Changes to a minibinder against a low molecular weight phosphatase

The target was a low molecular weight phosphatase family protein from unclassified Caldilineaceae.

Target sequence: MHSSPAAPPAVLFVCTLNYYRSRFAHLYFNHLAKGTGLRAESRGLVVDRSRMQGMSYYAGQALQVVGVDVTEGDKRDPVQLTELDIRQAGRLIALCRSEHEPVVAARFPAYWDRFEYWDVLDIDARHTNAALGRDCRRQVERLWMDLRRDIGIG

Starting binder: MESGPGTSEGREERRRILRIILEILLTIYRELFVEKHELQDILDALERRKRGDVSEEIKEIIEALIEIVREPIEEVDEQIKITQELIAQ

Modelled complex:
């Protein structure tokens, strides 16, 4: 009953699983935007909670490095993106075009023009969990600097 | 089946089949990313242990295990690329 119908998220971060990248982006944005009235949420494109639960341990480690105090509530299970989420969000950001655009086109074709795409690549053999956290951090900070300027708080 | 592929009934059957194929592809896609994250977590744990206070003998074993884990990660990445292309069609 906590949900406030008058306060949809200003930013909705989307990745494939809602396990690492979109969770890091979501929580770090909220850390940066604390006290401003802006908030983010996160979702996944192809979530199955029987296959993956909670939040990546390494996302939690990356958040601690940037000073976020991760709560047990923050470690909730992944959440599947819905049409309602798409309609309610202010900015809708899929973190990696090559990974996410095919799924968006397949599952949400009516909303193709709602998504902004970043290029935060997922993990590979030479791209560690720590490097992924740094990539996400850089993009979130750039977004925050742009939004802060747009709303006149600094 | 009484209809051909150009009829209303044939078009509906084709759409049903394509949706089943898409759901299979999305399931495969999800499972590839799950496997990739699991393998990367193992790799990171091994890297962390290598940096710890371990003998050179143990460090050599850890390095060998790291190389074993890298190969499946590269294979999963290639399968992800193939699956992306199939979803896009």
């Amino acid at each position: 009953m906590h949900s406030s119908p008058a306060a949809p998220p200003a930013v909705l971060f989307v990745c494939t699983l809602n396990y690492y990248r979109s969770r890091f982006a979501h929580l770090y944005f909220n850390h940066l935007a604390k006290g401003t009235g802006l908030r983010a949420e996160s979702r996944g494109l192809v979530v199955d909670r029987s296959r993956m639960q909670g939040m990546s341990y390494y996302a939690g480690q990356a958040l601690q490095v940037v000073g976020v105090d991760v709560t047990e509530g923050d470690k909730r299970d992944p959440v599947q993106l819905t049409e309602l989420d798409i309609r309610q969000a202010g900015r809708l950001i899929a973190l990696c075009r090559s990974e996410h655009e095919p799924v968006v086109a397949a599952r949400f074709p009516a909303y193709w023009d709602r998504f902004e795409y970043w290029d935060v690549l997922d993990i590979d053999a030479r791209h560690t969990n720590a490097a992924l956290g740094r990539d996400c951090r850089r993009q979130v900070e750039r977004l925050w600097m742009d939004l802060r300027r747009d709303i006149g708080i600094g | 089946m009484e209809s051909g592929p150009g009829t209303s009934e044939g078009r509906e059957e084709r759409r049903r089949i394509l949706r089943i194929i898409l759901e299979i592809l999305l399931t495969i896609y999800r499972e590839l990313f799950v496997e990739k994250h699991e393998l990367q977590d193992i790799l990171d744990a091994l890297e962390r242990r290598k940096r710890g206070d371990v003998s050179e003998e143990i460090k050599e074993i850890i390095e060998a295990l790291i190389e074993i884990v890298r190969e499946p990660i590269e294979e999963v990445d290639e399968q992800i690329k193939i699956t992306q292309e199939l979803i896009a069609q």

All structures and changes in binding reported here were predicted, not measured.

(1) Binder arginine 48, which hydrogen-bonded to target Tyr58, was changed to glutamine. The predicted verdict was an equivalent binder, and the parent was kept. Gln48 only grazed target Tyr58 and Gln61, suggesting that the lost bond contributed little.

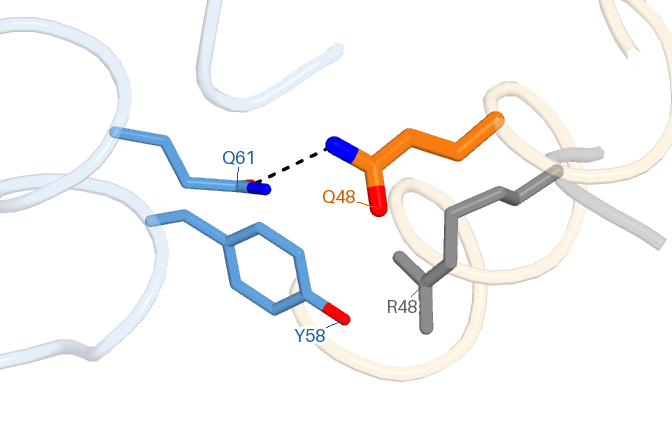
Arginine 48 to glutamine near Tyr58 and Gln61, with the old side chain gray, the new one orange and target residues blue. In every panel, a dashed line is a polar contact in that particular model; some don't hold up in repeat predictions, and the text doesn't count them.

(2) Binder phenylalanine 33, which lay against target Thr16, Leu17, Glu99 and Asp122, was changed to glutamine. Predicted binding deteriorated. Gln33 retained Thr16 and Leu17 and hydrogen-bonded to Glu99, but binder Leu26 lost target Val46 and Val103. A flexible amide probably filled this site less well than the ring.

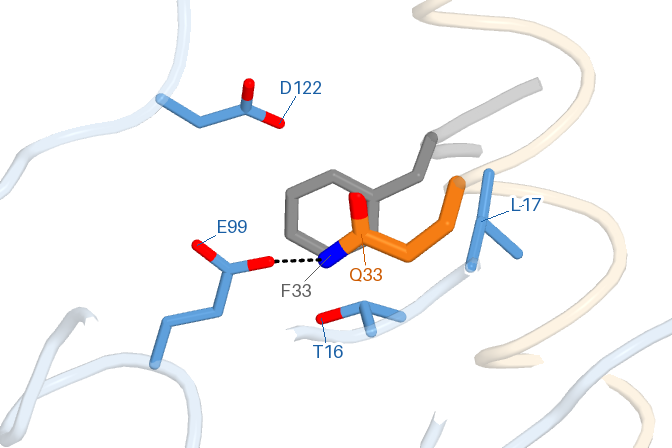
Phenylalanine 33 to glutamine, with target Thr16, Leu17, Glu99 and Asp122.

(3) Binder lysine 36 was changed to histidine. The lysine had rested on target Ile123 and hydrogen-bonded to its backbone. With histidine present, the modelled hold loosened. The backbone bond survived but the packing did not, perhaps because histidine lacks lysine's long aliphatic stem.

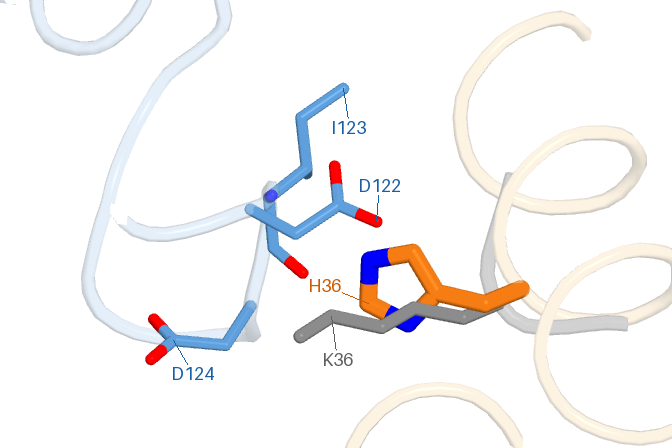
Lysine 36 to histidine, with target Asp122, Ile123 and Asp124.

(4) This mutant combined binder phenylalanine 33 to tyrosine, lysine 36 to tryptophan and glutamate 74 to leucine. Besides the contacts of Phe33 and Lys36 described above, the parent had Glu74 touching target Ala125 and salt-bridged to Arg126. The computed verdict was an impaired binder. Tyr33 hydrogen-bonded to target Arg21 and Glu99, Trp36 lost Ile123, and Leu74 met Arg126 without pairing charges. Either loss may have contributed.

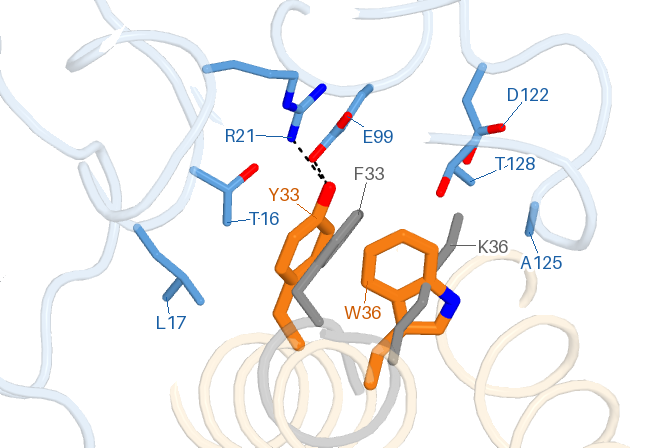
Phenylalanine 33 to tyrosine and lysine 36 to tryptophan, with target Leu17, Arg21, Glu99, Asp122 and Ala125.

(5) Binder glutamate 35 was changed to methionine and histidine 37 to arginine. Glu35 had no stable target contact, while His37 touched target Ile123. Predicted binding improved, and this mutant became the parent. Arg37 kept Ile123, reached Tyr19 and Tyr20, formed a salt bridge with Asp122 and hydrogen-bonded to Asn129. Its length and charge plausibly suited this aromatic and acidic patch, although Met35, still out of contact, was not tested separately.

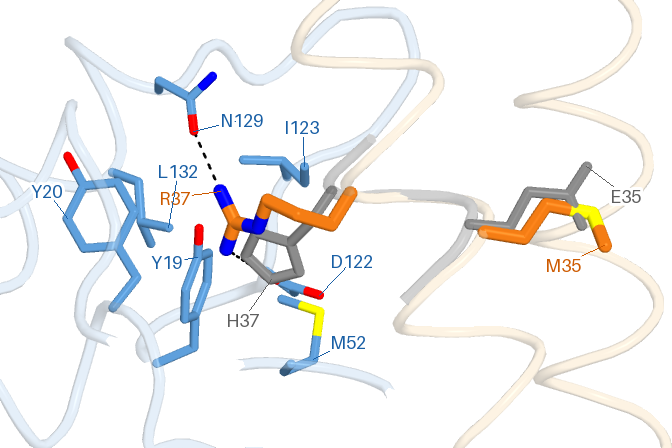
Histidine 37 to arginine and glutamate 35 to methionine, with target Tyr19, Tyr20, Asp122, Ile123 and Asn129.

(6) Binder arginine 30 was changed to glutamate. The arginine had lain along target Leu17, Val46 and Asp48, forming a salt bridge with the last. Given this change, the predicted hold loosened sharply. Glu30 hydrogen-bonded to the Asp48 backbone but brought negative charge near that side chain, probably replacing attraction with repulsion.

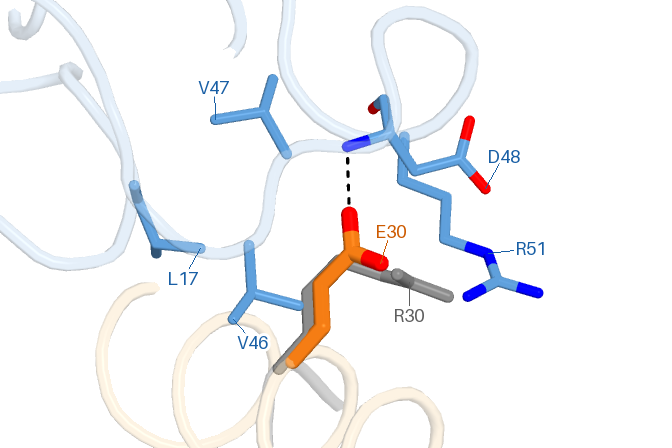
Arginine 30 to glutamate, with target Leu17, Val46, Val47 and Asp48.

(7) Binder glutamine 40, which rested on target Ile123, was changed to histidine. The modelled verdict was an improved binder, which became the parent. His40 kept Ile123 and hydrogen-bonded to the backbone of Asp124 and His127, so its ring nitrogens may have helped secure this loop. Elsewhere, binder Glu67 paired with target Arg126, while binder Arg37 lost target Tyr20 and Asn129.

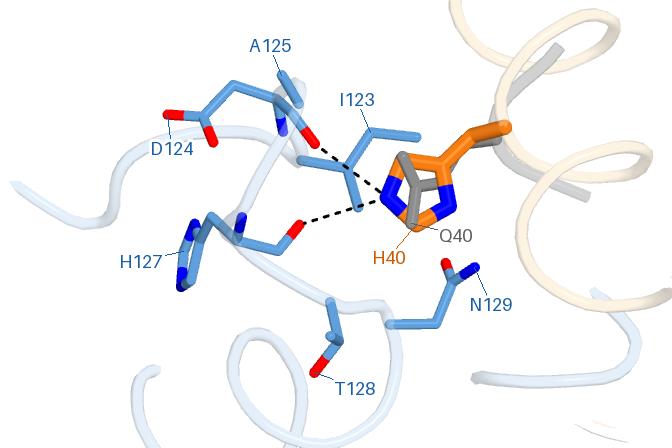
Glutamine 40 to histidine, with target Ile123, Asp124 and His127.

(8) The binder changes were isoleucine 21 to arginine, glutamate 23 to aspartate and aspartate 44 to glutamate. Ile21 had no lasting contact, Glu23 brushed target Arg107, and Asp44 touched target Tyr58 and hydrogen-bonded to it and Asn129. Computed binding improved, and all three changes were carried forward. Glu44 still touched Tyr58 but bonded only to Asn129, while neither other new residue held a contact. The contacts did not explain the gain.

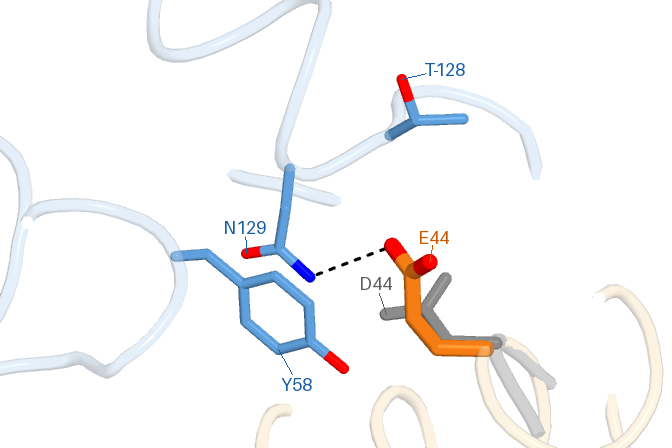
Aspartate 44 to glutamate, with target Tyr58, Thr128 and Asn129.

(9) Binder arginine 37 was changed to lysine, glutamate 38 to aspartate and aspartate 41 to proline. Arg37 had engaged target Tyr19, Ile123 and Asp122, Glu38 had no stable partner, and Asp41 grazed target Tyr58. With these changes, the predicted hold loosened. Lys37 kept the Asp122 salt bridge but exchanged Ile123 for Leu17, and the other positions gained nothing. Proline may also have strained the helix.

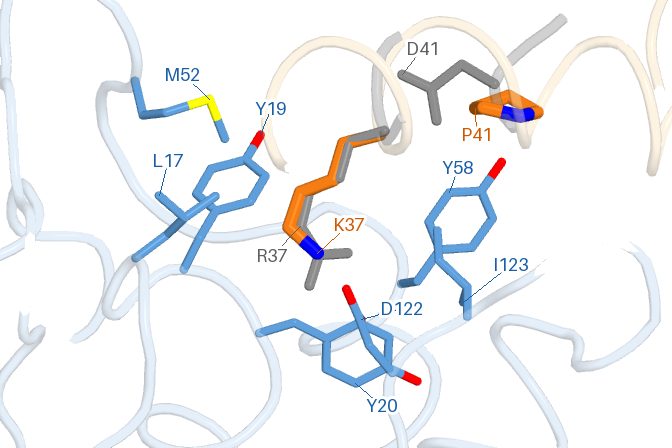
Arginine 37 to lysine and aspartate 41 to proline, with target Leu17, Tyr19, Tyr58, Asp122 and Ile123.

(10) This mutant carried binder phenylalanine 33 to isoleucine, arginine 37 to leucine and arginine 70 to lysine. Phe33 had contacted target Thr16, Leu17 and Glu99, and Arg37 had paired with target Asp122. Arg70 had lain against target Ala125 and Arg126, hydrogen-bonding to the Ala125 backbone. The predicted verdict was a severely impaired binder. Ile33 lost Glu99, Leu37 lost the salt bridge, and Lys70 had no persistent contact. These shorter side chains probably lacked reach, though their effects could not be separated.

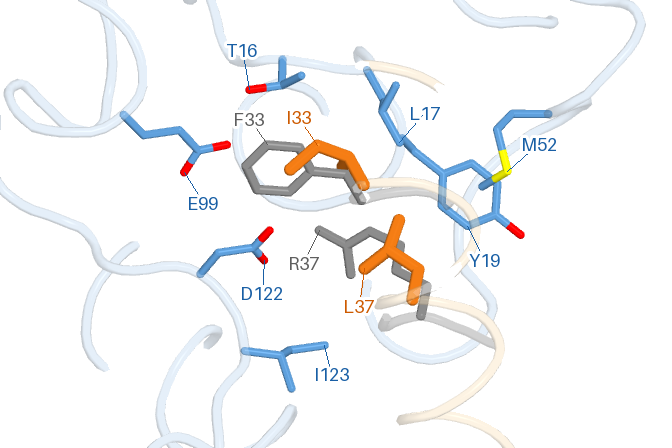
Arginine 37 to leucine and phenylalanine 33 to isoleucine, with target Thr16, Leu17, Tyr19, Glu99 and Asp122.

(11) Binder arginine 30 was changed to threonine and aspartate 41 to leucine. Arg30 had engaged target Val46 and Asp48, while Asp41 skimmed target Tyr58. Modelled binding deteriorated. Leu41 settled against Tyr58, but Thr30 scarcely reached its neighbours. Loss of the Asp48 salt bridge was a likely cause, consistent with mutant 6.

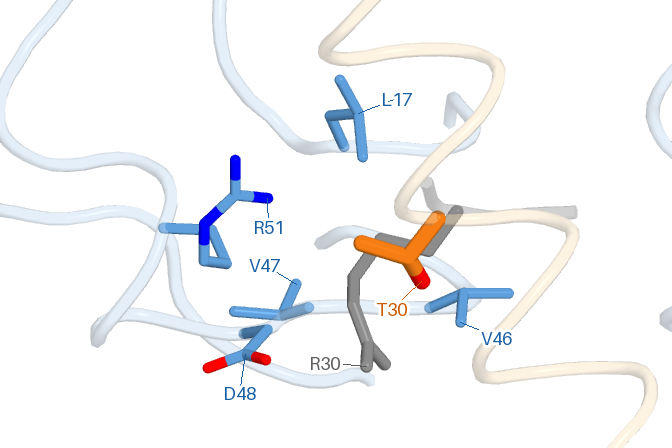
Arginine 30 to threonine, with target Leu17, Val46 and Asp48.

(12) Binder aspartate 41, in marginal contact with target Tyr58, was changed to glutamate. With glutamate present, the predicted hold was about the same, and the parent was kept. Glu41 touched and hydrogen-bonded to Tyr58, but binder Arg37 lost target Ile123, possibly offsetting any benefit.

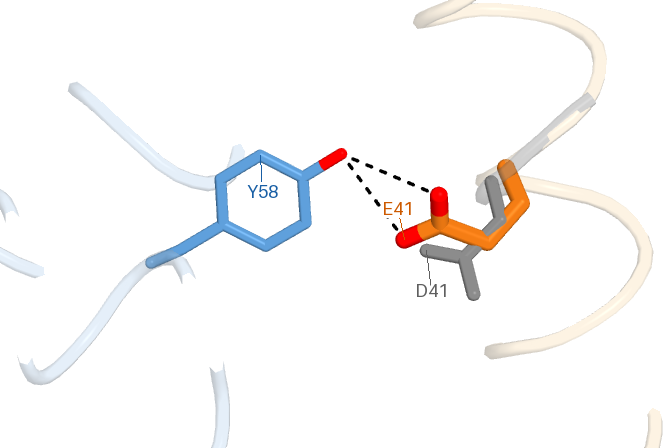
Aspartate 41 to glutamate, with target Tyr58.

(13) Binder phenylalanine 33, set against target Thr16, Leu17 and Glu99, was changed to tyrosine alone. The computed verdict was an impaired binder. Tyr33 kept these contacts and added a hydrogen bond to Glu99, so contacts alone did not explain the decline. As with glutamine, burying a polar group may have cost more than the bond returned.

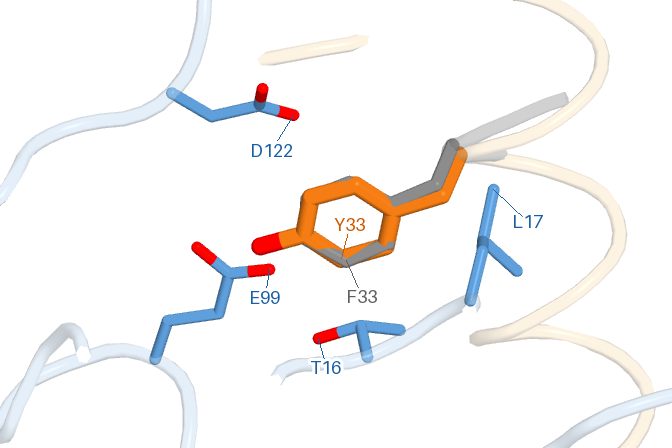
Phenylalanine 33 to tyrosine, with target Thr16, Leu17, Glu99 and Asp122.

(14) Binder glutamate 31 was changed to tyrosine and isoleucine 73 to arginine. Glu31 had formed a salt bridge with target Arg51, and Ile73 had rested on target Asp124 and Ala125. Predicted binding deteriorated greatly. Tyr31 only brushed Asp48 and Arg51, while Arg73 hydrogen-bonded to the Ile123 backbone but lost Ala125. The broken salt bridge, the altered packing or both may have been responsible.

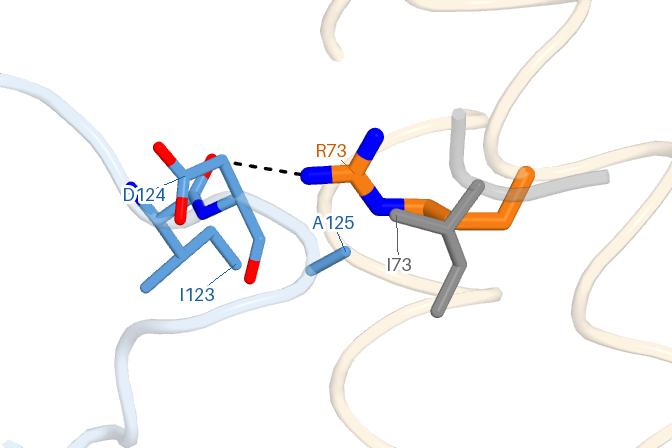
Isoleucine 73 to arginine, with target Ile123, Asp124 and Ala125.

(15) Binder arginine 70 was changed to glutamine. The arginine had hydrogen-bonded to the backbone of target Ala125 and lain against Arg126 despite their like charges. With glutamine present, the modelled hold loosened sharply. Gln70 only grazed Ala125, and binder Lys36 and His40 also lost contacts along the same loop. The long guanidinium side chain probably held that loop in place, which lysine had also failed to do in mutant 10.

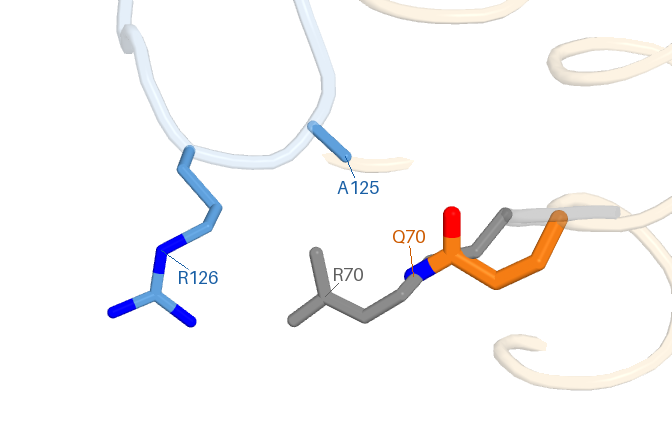
Arginine 70 to glutamine, with target Ala125 and Arg126.

The best design was mutant 8, carrying Arg21, Asp23, Met35, Arg37, His40 and Glu44. It was predicted to bind far better than the starting binder, with a confidently modelled interface.

Final binder: MESGPGTSEGREERRRILRIRLDILLTIYRELFVMKRELHDILEALERRKRGDVSEEIKEIIEALIEIVREPIEEVDEQIKITQELIAQ

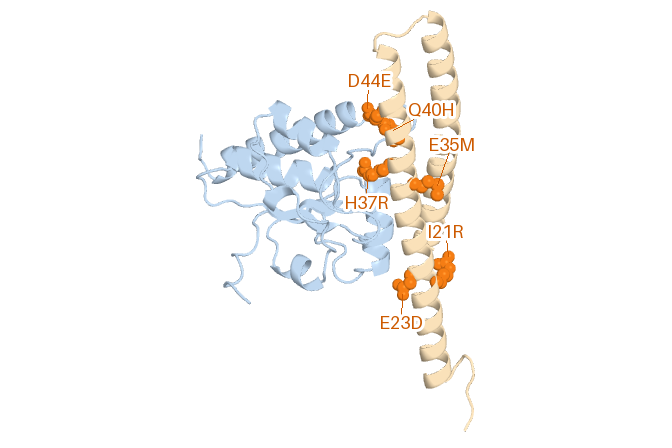
The final complex, with the target pale blue, the binder pale orange and side chains differing from the start as orange spheres.

The predictions favored a binder that grips the target loop from Asp122 to Thr128. Lys36 and Arg37 supplied long cationic side chains to target Asp122 and Ile123, His40 and Arg70 hydrogen-bonded to the loop backbone, and Ile73 provided nonpolar packing. Elsewhere, they favored an unsubstituted aromatic ring at binder position 33, against target Thr16 and Leu17, and a positive charge at 30, opposite target Asp48. An acid at 31, facing target Arg51, also appeared useful, though it was never tested alone.

The predictions disfavored polar groups at binder position 33, an acid at 30 and shorter side chains at 36 or 70. Gaining or losing a hydrogen bond to target Tyr58 through position 41 or 48 made little predicted difference.